The target is a putative pterin-4-alpha-carbinolamine dehydratase from Gammaproteobacteria, possibly a single domain of it: MNTLINKQCRHYSEDESALNLSEIEQLREFTPEWQYNATENELVRVFHFSDFHQTIDFVNRLAEVVHVQDHHPQLHLSYNRCKVSFNTHTVRGITENDFICAARIDLLAA

The starting design is a 71-residue minibinder: MNYKMILEHRKNDKGEDVLVAKIYDEDDNLLQTQEKVVKYGDEFKVKFKGETIIFKFFPPPDPIIVDLPFN

Backbone model:
């Protein structure tokens, strides 16, 4: 059961700690298609579409999710794909916010 | 003919949110800049080579890279 989609992102202060690797791997069980890139310290998924119109439609739907949560990814779009990369810059790492948004964005692609 | 758009967000002198689309050619020459002051729910329409791309972003903190499929 994926409980992340029922949670809300919160503000982090600079004094708080990012998740450790064990915590990241536990949360990845709820978002198994997202990869942890340790070099860039990012949670990443690439979404695929049949054309540019569908890619832009996905990005515009994603924009509403991340606006409501006030937590924003890096995006790289091509005509039929969108790379979505999350981290939490305030703590220079991964937090539960990254996973909450990842789980909610997964629902857009379902 | 591989064009690239960088969609950016900034604040103007009045503290308003501005979306900025910069379009580059393959040699990284800036071809076009288009800006709009946006509020939640606004559309940012970027026109290039007879096509229109509509973004509903407000406000993205990180730049968005778009590989444009136009010739």
């Amino acid at each position: 059961m994926n409980t992340l989609i029922n949670k809300q992102c919160r503000h982090y202060s600079e004094d708080e700690s990012a998740l450790n690797l064990s915590e990241i791997e536990q949360l990845r069980e709820f978002t198994p298609e997202w990869q942890y890139n340790a070099t860039e310290n990012e949670l990443v998924r690439v979404f695929h579409f049949s054309d540019f119109h569908q890619t832009i439609d996905f990005v515009n739907r994603l924009a509403e999710v991340v606006h409501v949560q006030d937590h924003h990814p890096q995006l790289h779009l091509s005509y039929n794909r969108c790379k979505v990369s999350f981290n939490t810059h305030t703590v220079r790492g991964i937090t539960e916010n990254d996973f909450i948004c990842a789980a909610r964005i997964d629902l857009l692609a379902a | 003919m591989n064009y690239k758009m960088i969609l950016e967000h900034r604040k103007n002198d009045k503290g308003e949110d501005v979306l900025v689309a910069k379009i580059y050619d393959e040699d990284d020459n800036l071809l076009q800049t288009q800006e709009k002051v946006v509020k939640y729910g606004d559309e940012f329409k970027v026109k290039f080579k007879g096509e229109t791309i509509i973004f509903k972003f407000f406000p993205p903190p990180d730049p968005i890279i778009v590989d444009l499929p136009f010739n």

The site combines a target helix (F52, I56, V59, N60, A63, E64, H67), a strand running from Q74 to S78, and loop residues H72, P73 and Y79. The binder's strand 5 lies against the helix, while its strand 6 pairs with the target strand through backbone hydrogen bonds. All structures here are computed, so every effect on binding is a prediction, not a measurement. Each variant is built on and compared with the parent, the best design up to that point.

## Variant 1: positions 55 and 69

F55Y+P69K is predicted to be severely damaging. In the parent, F55 on strand 5 rests against target I56, and P69, just past strand 6, meets target F52 and Y79. The variant has no reliable binding mode. Both substitutions bring polar groups to hydrophobic contacts, so either could be responsible.

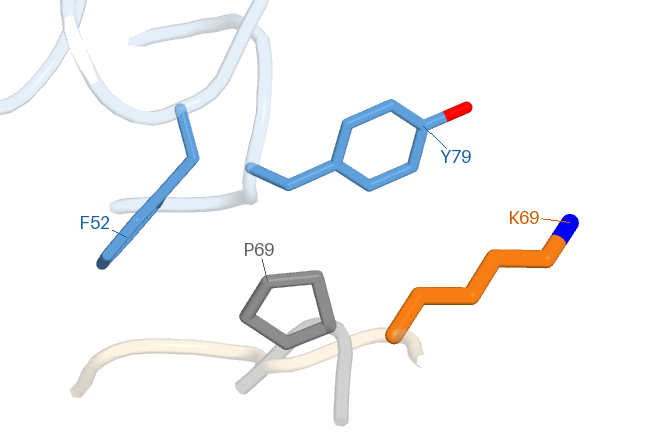
P69K near target F52 and Y79, with the old side chain gray, the new one orange and target residues blue. Throughout, dashed lines are the polar contacts of just the one model drawn; a bond that most other predictions lack is treated as absent in the text.

## Variant 2: position 67

D67E is expected to reduce affinity. The strand 6 aspartate hydrogen-bonds to target H76 and S78. Glutamate keeps the H76 bond and the backbone pairing with target L77, but no longer bonds to S78. With the charge unchanged, the extra methylene probably makes a poorer fit across the paired strands.

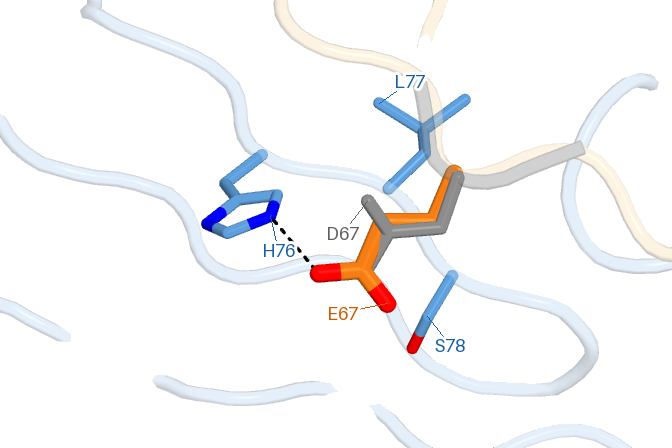
D67E with target H76, L77 and S78.

## Variant 3: positions 40 and 57

With Y40Q+F57V, the modelled interface deteriorates. Loop residue Y40 lies against target H67, which glutamine only grazes, and valine on strand 5 loses the contacts F57 makes with target V59 and A63. Binder F58 picks up target A63 and E64, apparently too little to offset two missing rings.

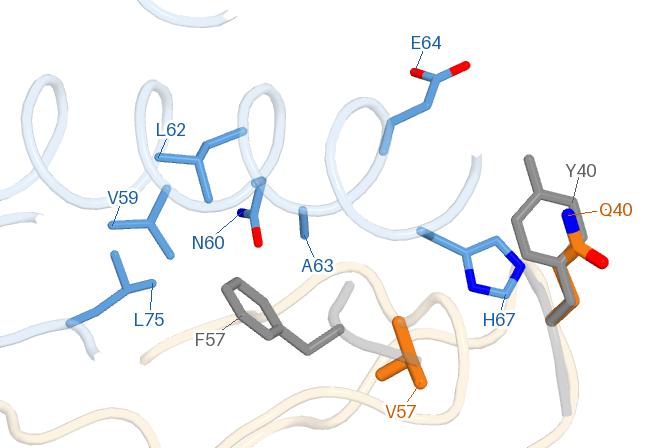
Y40Q+F57V beside target V59, A63, E64 and H67.

## Variant 4: position 61

P61G brings a predicted gain and becomes the parent. Glycine gives up the proline's contact with target H72, but its neighbors in the loop take over: P59 meets target V66 and H72, and the P60 backbone hydrogen-bonds to H72. Binder F57 meanwhile loses target V59 and A63. Glycine's flexibility plausibly lets this proline-rich loop settle more favorably.

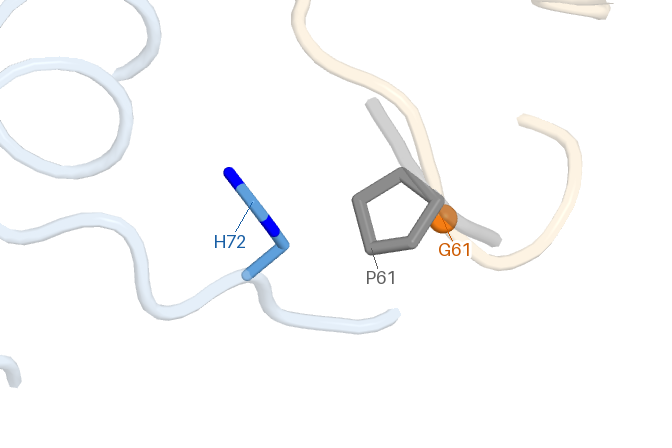
P61G next to target H72.

## Variant 5: positions 62 and 67

D62Q+D67A gives a large predicted loss. The parent's loop residue D62 touches target Q74, and D67 bonds to target H76 and S78. The variant cannot be placed with confidence. Alanine has no side-chain hydrogen bonds to offer, making it a likely culprit, though D62Q may contribute.

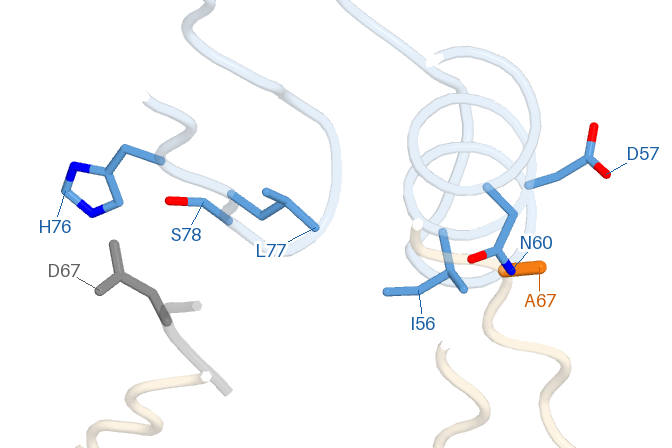
D67A near target H76, L77 and S78, with the variant overlaid on the parent's pose.

## Variant 6: positions 63 and 65

P63G+I65V is expected to reduce affinity sharply. P63 only brushes target L75, whereas I65 on strand 6 pairs with the backbone of target L75 and L77 and leans on H76. No dependable pose remains. Valine should still suit a strand, so the cause may be its smaller size, a loop loosened by another glycine, or both.

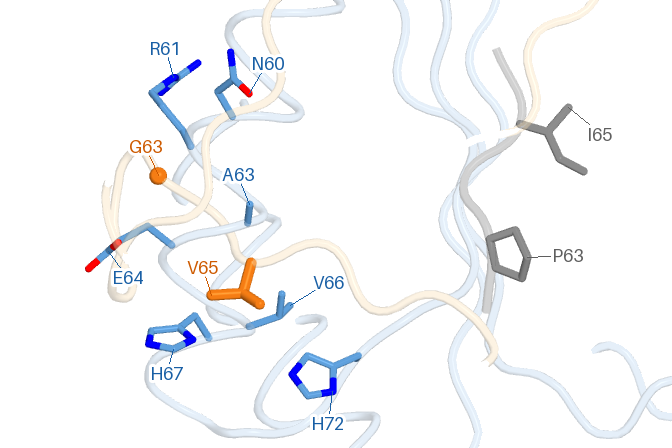
P63G+I65V overlaid on the parent's pose, with target N60, A63, H67 and H72 among the residues drawn.

## Variant 7: positions 54 and 62

I54P+D62N is predicted to be advantageous, and both substitutions are kept. Proline on strand 5 preserves the backbone hydrogen bond to target N60, and asparagine touches target Q74 just as aspartate does. These unchanged contacts do not explain the result. A stiffer backbone or the removal of a negative charge might.

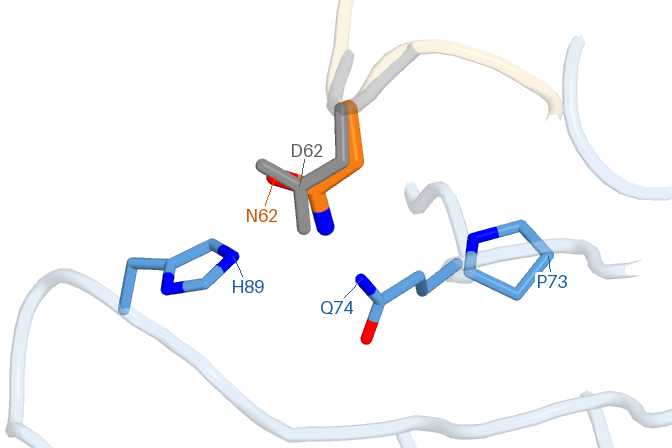
D62N with target P73, Q74 and H89.

## Variant 8: positions 59 and 64

The modelled interface improves with P59K+I64W, which becomes the parent. On strand 6, I64 touches only target L75, while tryptophan also reaches V59 and A63 on the helix. In the loop, lysine trades the proline's contacts with target V66, H67 and H72 for a backbone hydrogen bond to H72. A large ring bridging helix and strand is an attractive explanation, but neither substitution is tested alone.

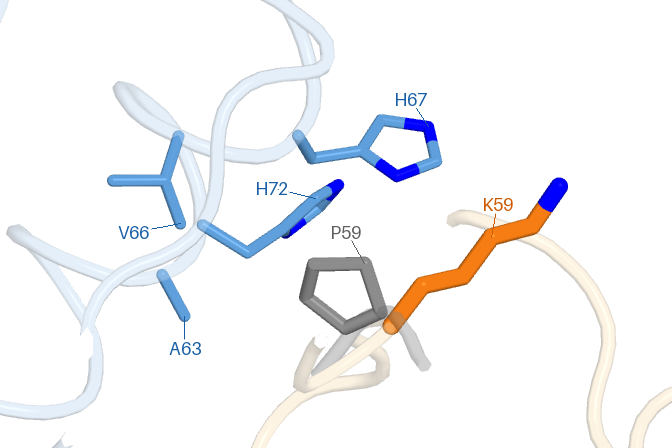
P59K among target A63, V66, H67 and H72.

## Variant 9: positions 55 and 66

F55I+V66F is predicted to be strongly damaging. Isoleucine merely skims target I56 and N60, where F55 sits firmly against I56. On strand 6, phenylalanine keeps the valine's contact with target L77 but exchanges F52 for I56 and V59, and binder W64 now touches target P73. The bulkier ring may crowd the hydrophobic center just as position 55 loses its grip.

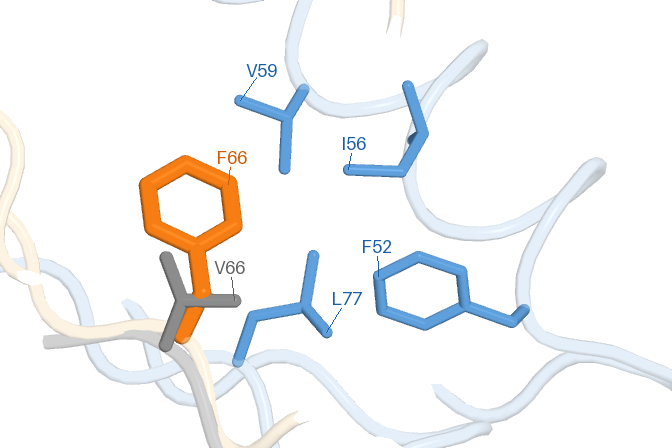
V66F with target F52, I56, V59 and L77.

## Variant 10: positions 53 and 70

I53V+F70I yields a predicted loss. Valine on strand 5 still meets target F52 and I56, though with one carbon fewer than isoleucine. In the binder's tail, the faint contact of F70 with target F52 disappears. Both changes may leave that exposed aromatic ring less well covered.

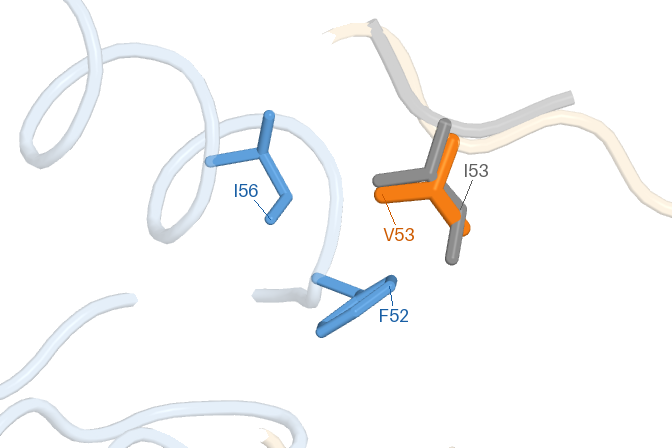
I53V against target F52 and I56.

## Variant 11: position 69

P69L alone is expected to reduce affinity greatly. Proline nestles against target F52 and Y79, whereas leucine holds no lasting contact with the target. Hydrophobicity is evidently not enough: proline's compact ring and constrained backbone probably position the tail against these aromatics. This also makes P69K a stronger suspect in variant 1.

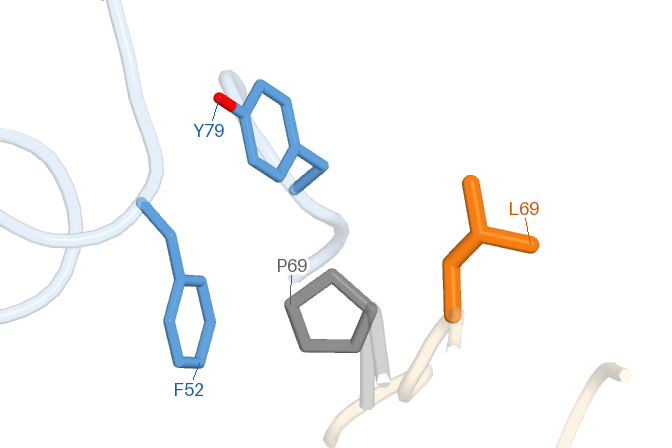
P69L near target F52 and Y79.

## Variant 12: positions 57 and 64

F57Y+W64Y is predicted to be tolerated, with no real change, so the parent stays. F57 by now only grazes target A63 and H67, and tyrosine loses even that. Y64 retains target V59 and L75 but not A63. New hydrogen bonds, from the binder's G61 backbone to target H72 and from N62 to the target P73 backbone, may compensate for the smaller ring.

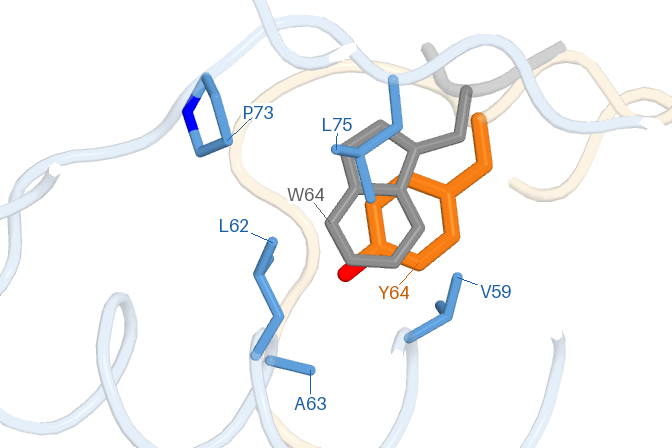
W64Y with target V59, A63, P73 and L75.

## Variant 13: positions 40, 55, 57 and 67

With Y40Q+F55T+F57N+D67P, the modelled interface deteriorates drastically, leaving no credible pose. Polar residues replace Y40, which here engages target E64 and H67, F55, which covers target I56, and the marginal F57. Proline at 67 removes both the carboxylate serving target H76 and S78 and the backbone NH available for pairing with L77. The blame cannot be apportioned.

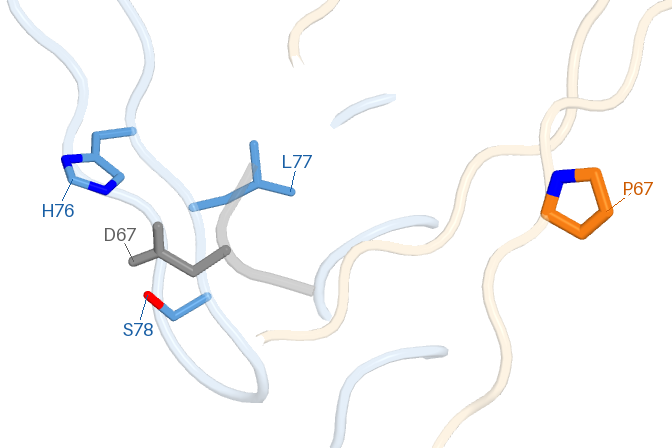
D67P beside target H76, L77 and S78, with the variant superposed on the parent's pose.

## Variant 14: positions 9 and 58

H9D+F58Y is expected to enhance affinity and is carried forward. Position 9, on strand 1, has no persistent target contact before or after. In the loop, the ring at 58 moves from target A63 to H67, a reasonable aromatic partner, although an indirect effect of H9D cannot be excluded. Binder D67 loses its bond to target S78, so that bond appears dispensable.

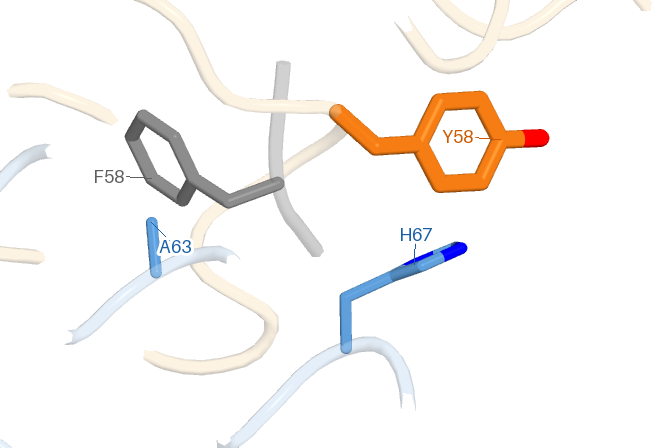
F58Y with target A63 and H67.

## Variant 15: positions 1, 40, 58 and 60

M1Q+Y40I+Y58F+P60Y produces a predicted gain and becomes the parent. Position 1 stays off the interface, and isoleucine at 40 maintains the contact with target H67. The restored F58 spans target A63, E64 and H67, where tyrosine meets only H67. Y60 keeps the backbone bond to target H72 and adds contact with A63.

Nearby, binder K59 gains target H67, W64 re-engages A63, and N62 bonds to the P73 backbone. Fuller coverage of the helix probably helps, but no single substitution can be credited.

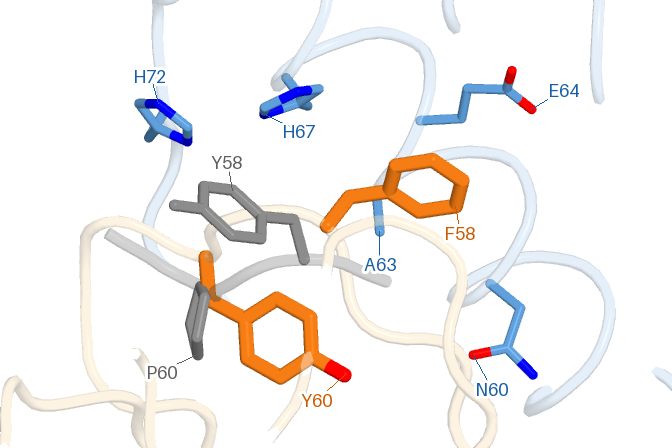
Y58F+P60Y with target A63, E64, H67 and H72.

## Variant 16: positions 58 and 70

F58Y+F70L leads to a predicted loss. Tyrosine keeps the phenylalanine's contacts with target A63, E64 and H67. Leucine, however, loses the light touch of F70 on target F52, and binder P69 comes away from target F52 and Y79, even as D67 regains its bond to S78. Since F58Y accompanies a gain in variant 14, the disturbed tail is the likelier cause.

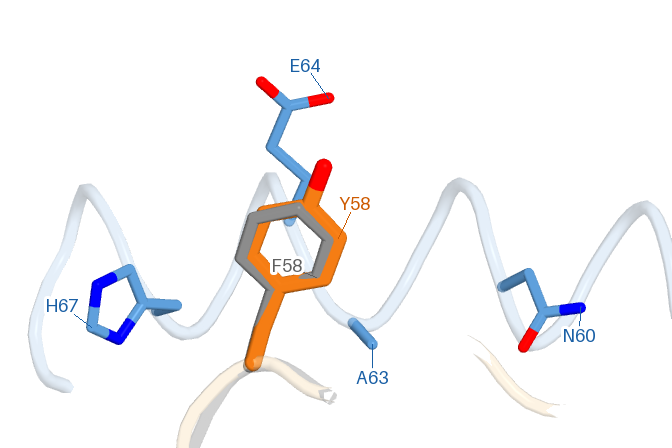
F58Y alongside target N60, A63, E64 and H67.

## Variant 17: position 62

N62T is predicted to be neutral, and the parent is retained. Threonine reproduces the asparagine's hydrogen bond to the target P73 backbone and its contact with Q74, suggesting that either small polar residue serves this loop. Binder D67 again bonds to target S78, without evident benefit.

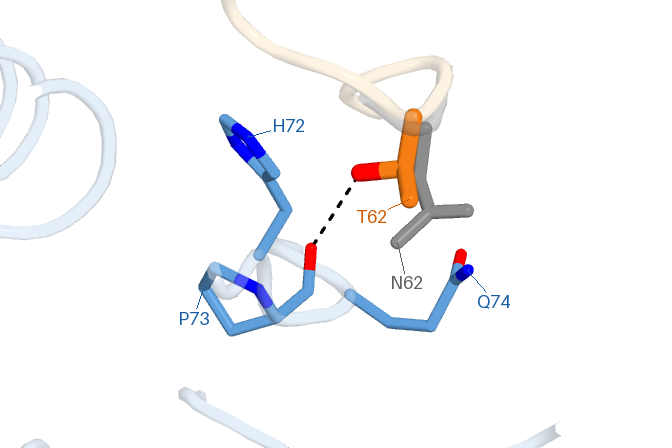
N62T with target H72, P73 and Q74.

## What the target wants

The best design is variant 15, which has a confidently modelled interface and is predicted to bind far better than the start. It carries M1Q+H9D+Y40I+I54P+P59K+P60Y+P61G+D62N+I64W: QNYKMILEDRKNDKGEDVLVAKIYDEDDNLLQTQEKVVKIGDEFKVKFKGETIPFKFFKYGNPWIVDLPFN

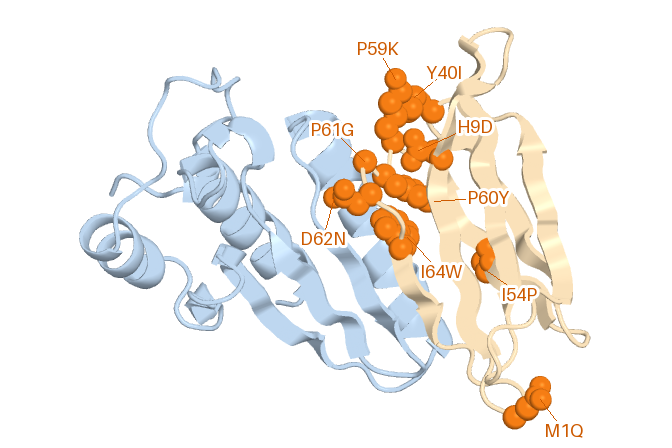
The final complex, with the target pale blue, the binder pale orange and side chains that differ from the start as orange spheres.

The predictions favor a binder strand paired with target L75 and L77 through I65 and D67, with the short aspartate bonding to target H76. Around target F52, I56, L77 and Y79, they favor the original hydrophobic set of I53, F55, V66 and P69, with F70 alongside. Proline at 69 and aspartate at 67 have the clearest support, since each is tested by a lone substitution.

The predicted gains center on binder residues 58 to 64. Here the models favor glycine at 61, backbone hydrogen bonds to target H72, a small neutral polar residue at 62, and tryptophan or tyrosine at 64 to bridge target V59 and L75. Aromatics at 58 and 60 and a hydrophobic residue at 40 cover target A63 and H67, while the backbone at 54 and 56 holds target N60.

The predictions argue against replacing P69, lengthening D67 or putting proline in the paired strand. Less certainly, because these changes come in combinations, they also disfavor enlarging V66, trimming I53 or I65, and exchanging F55 or F70.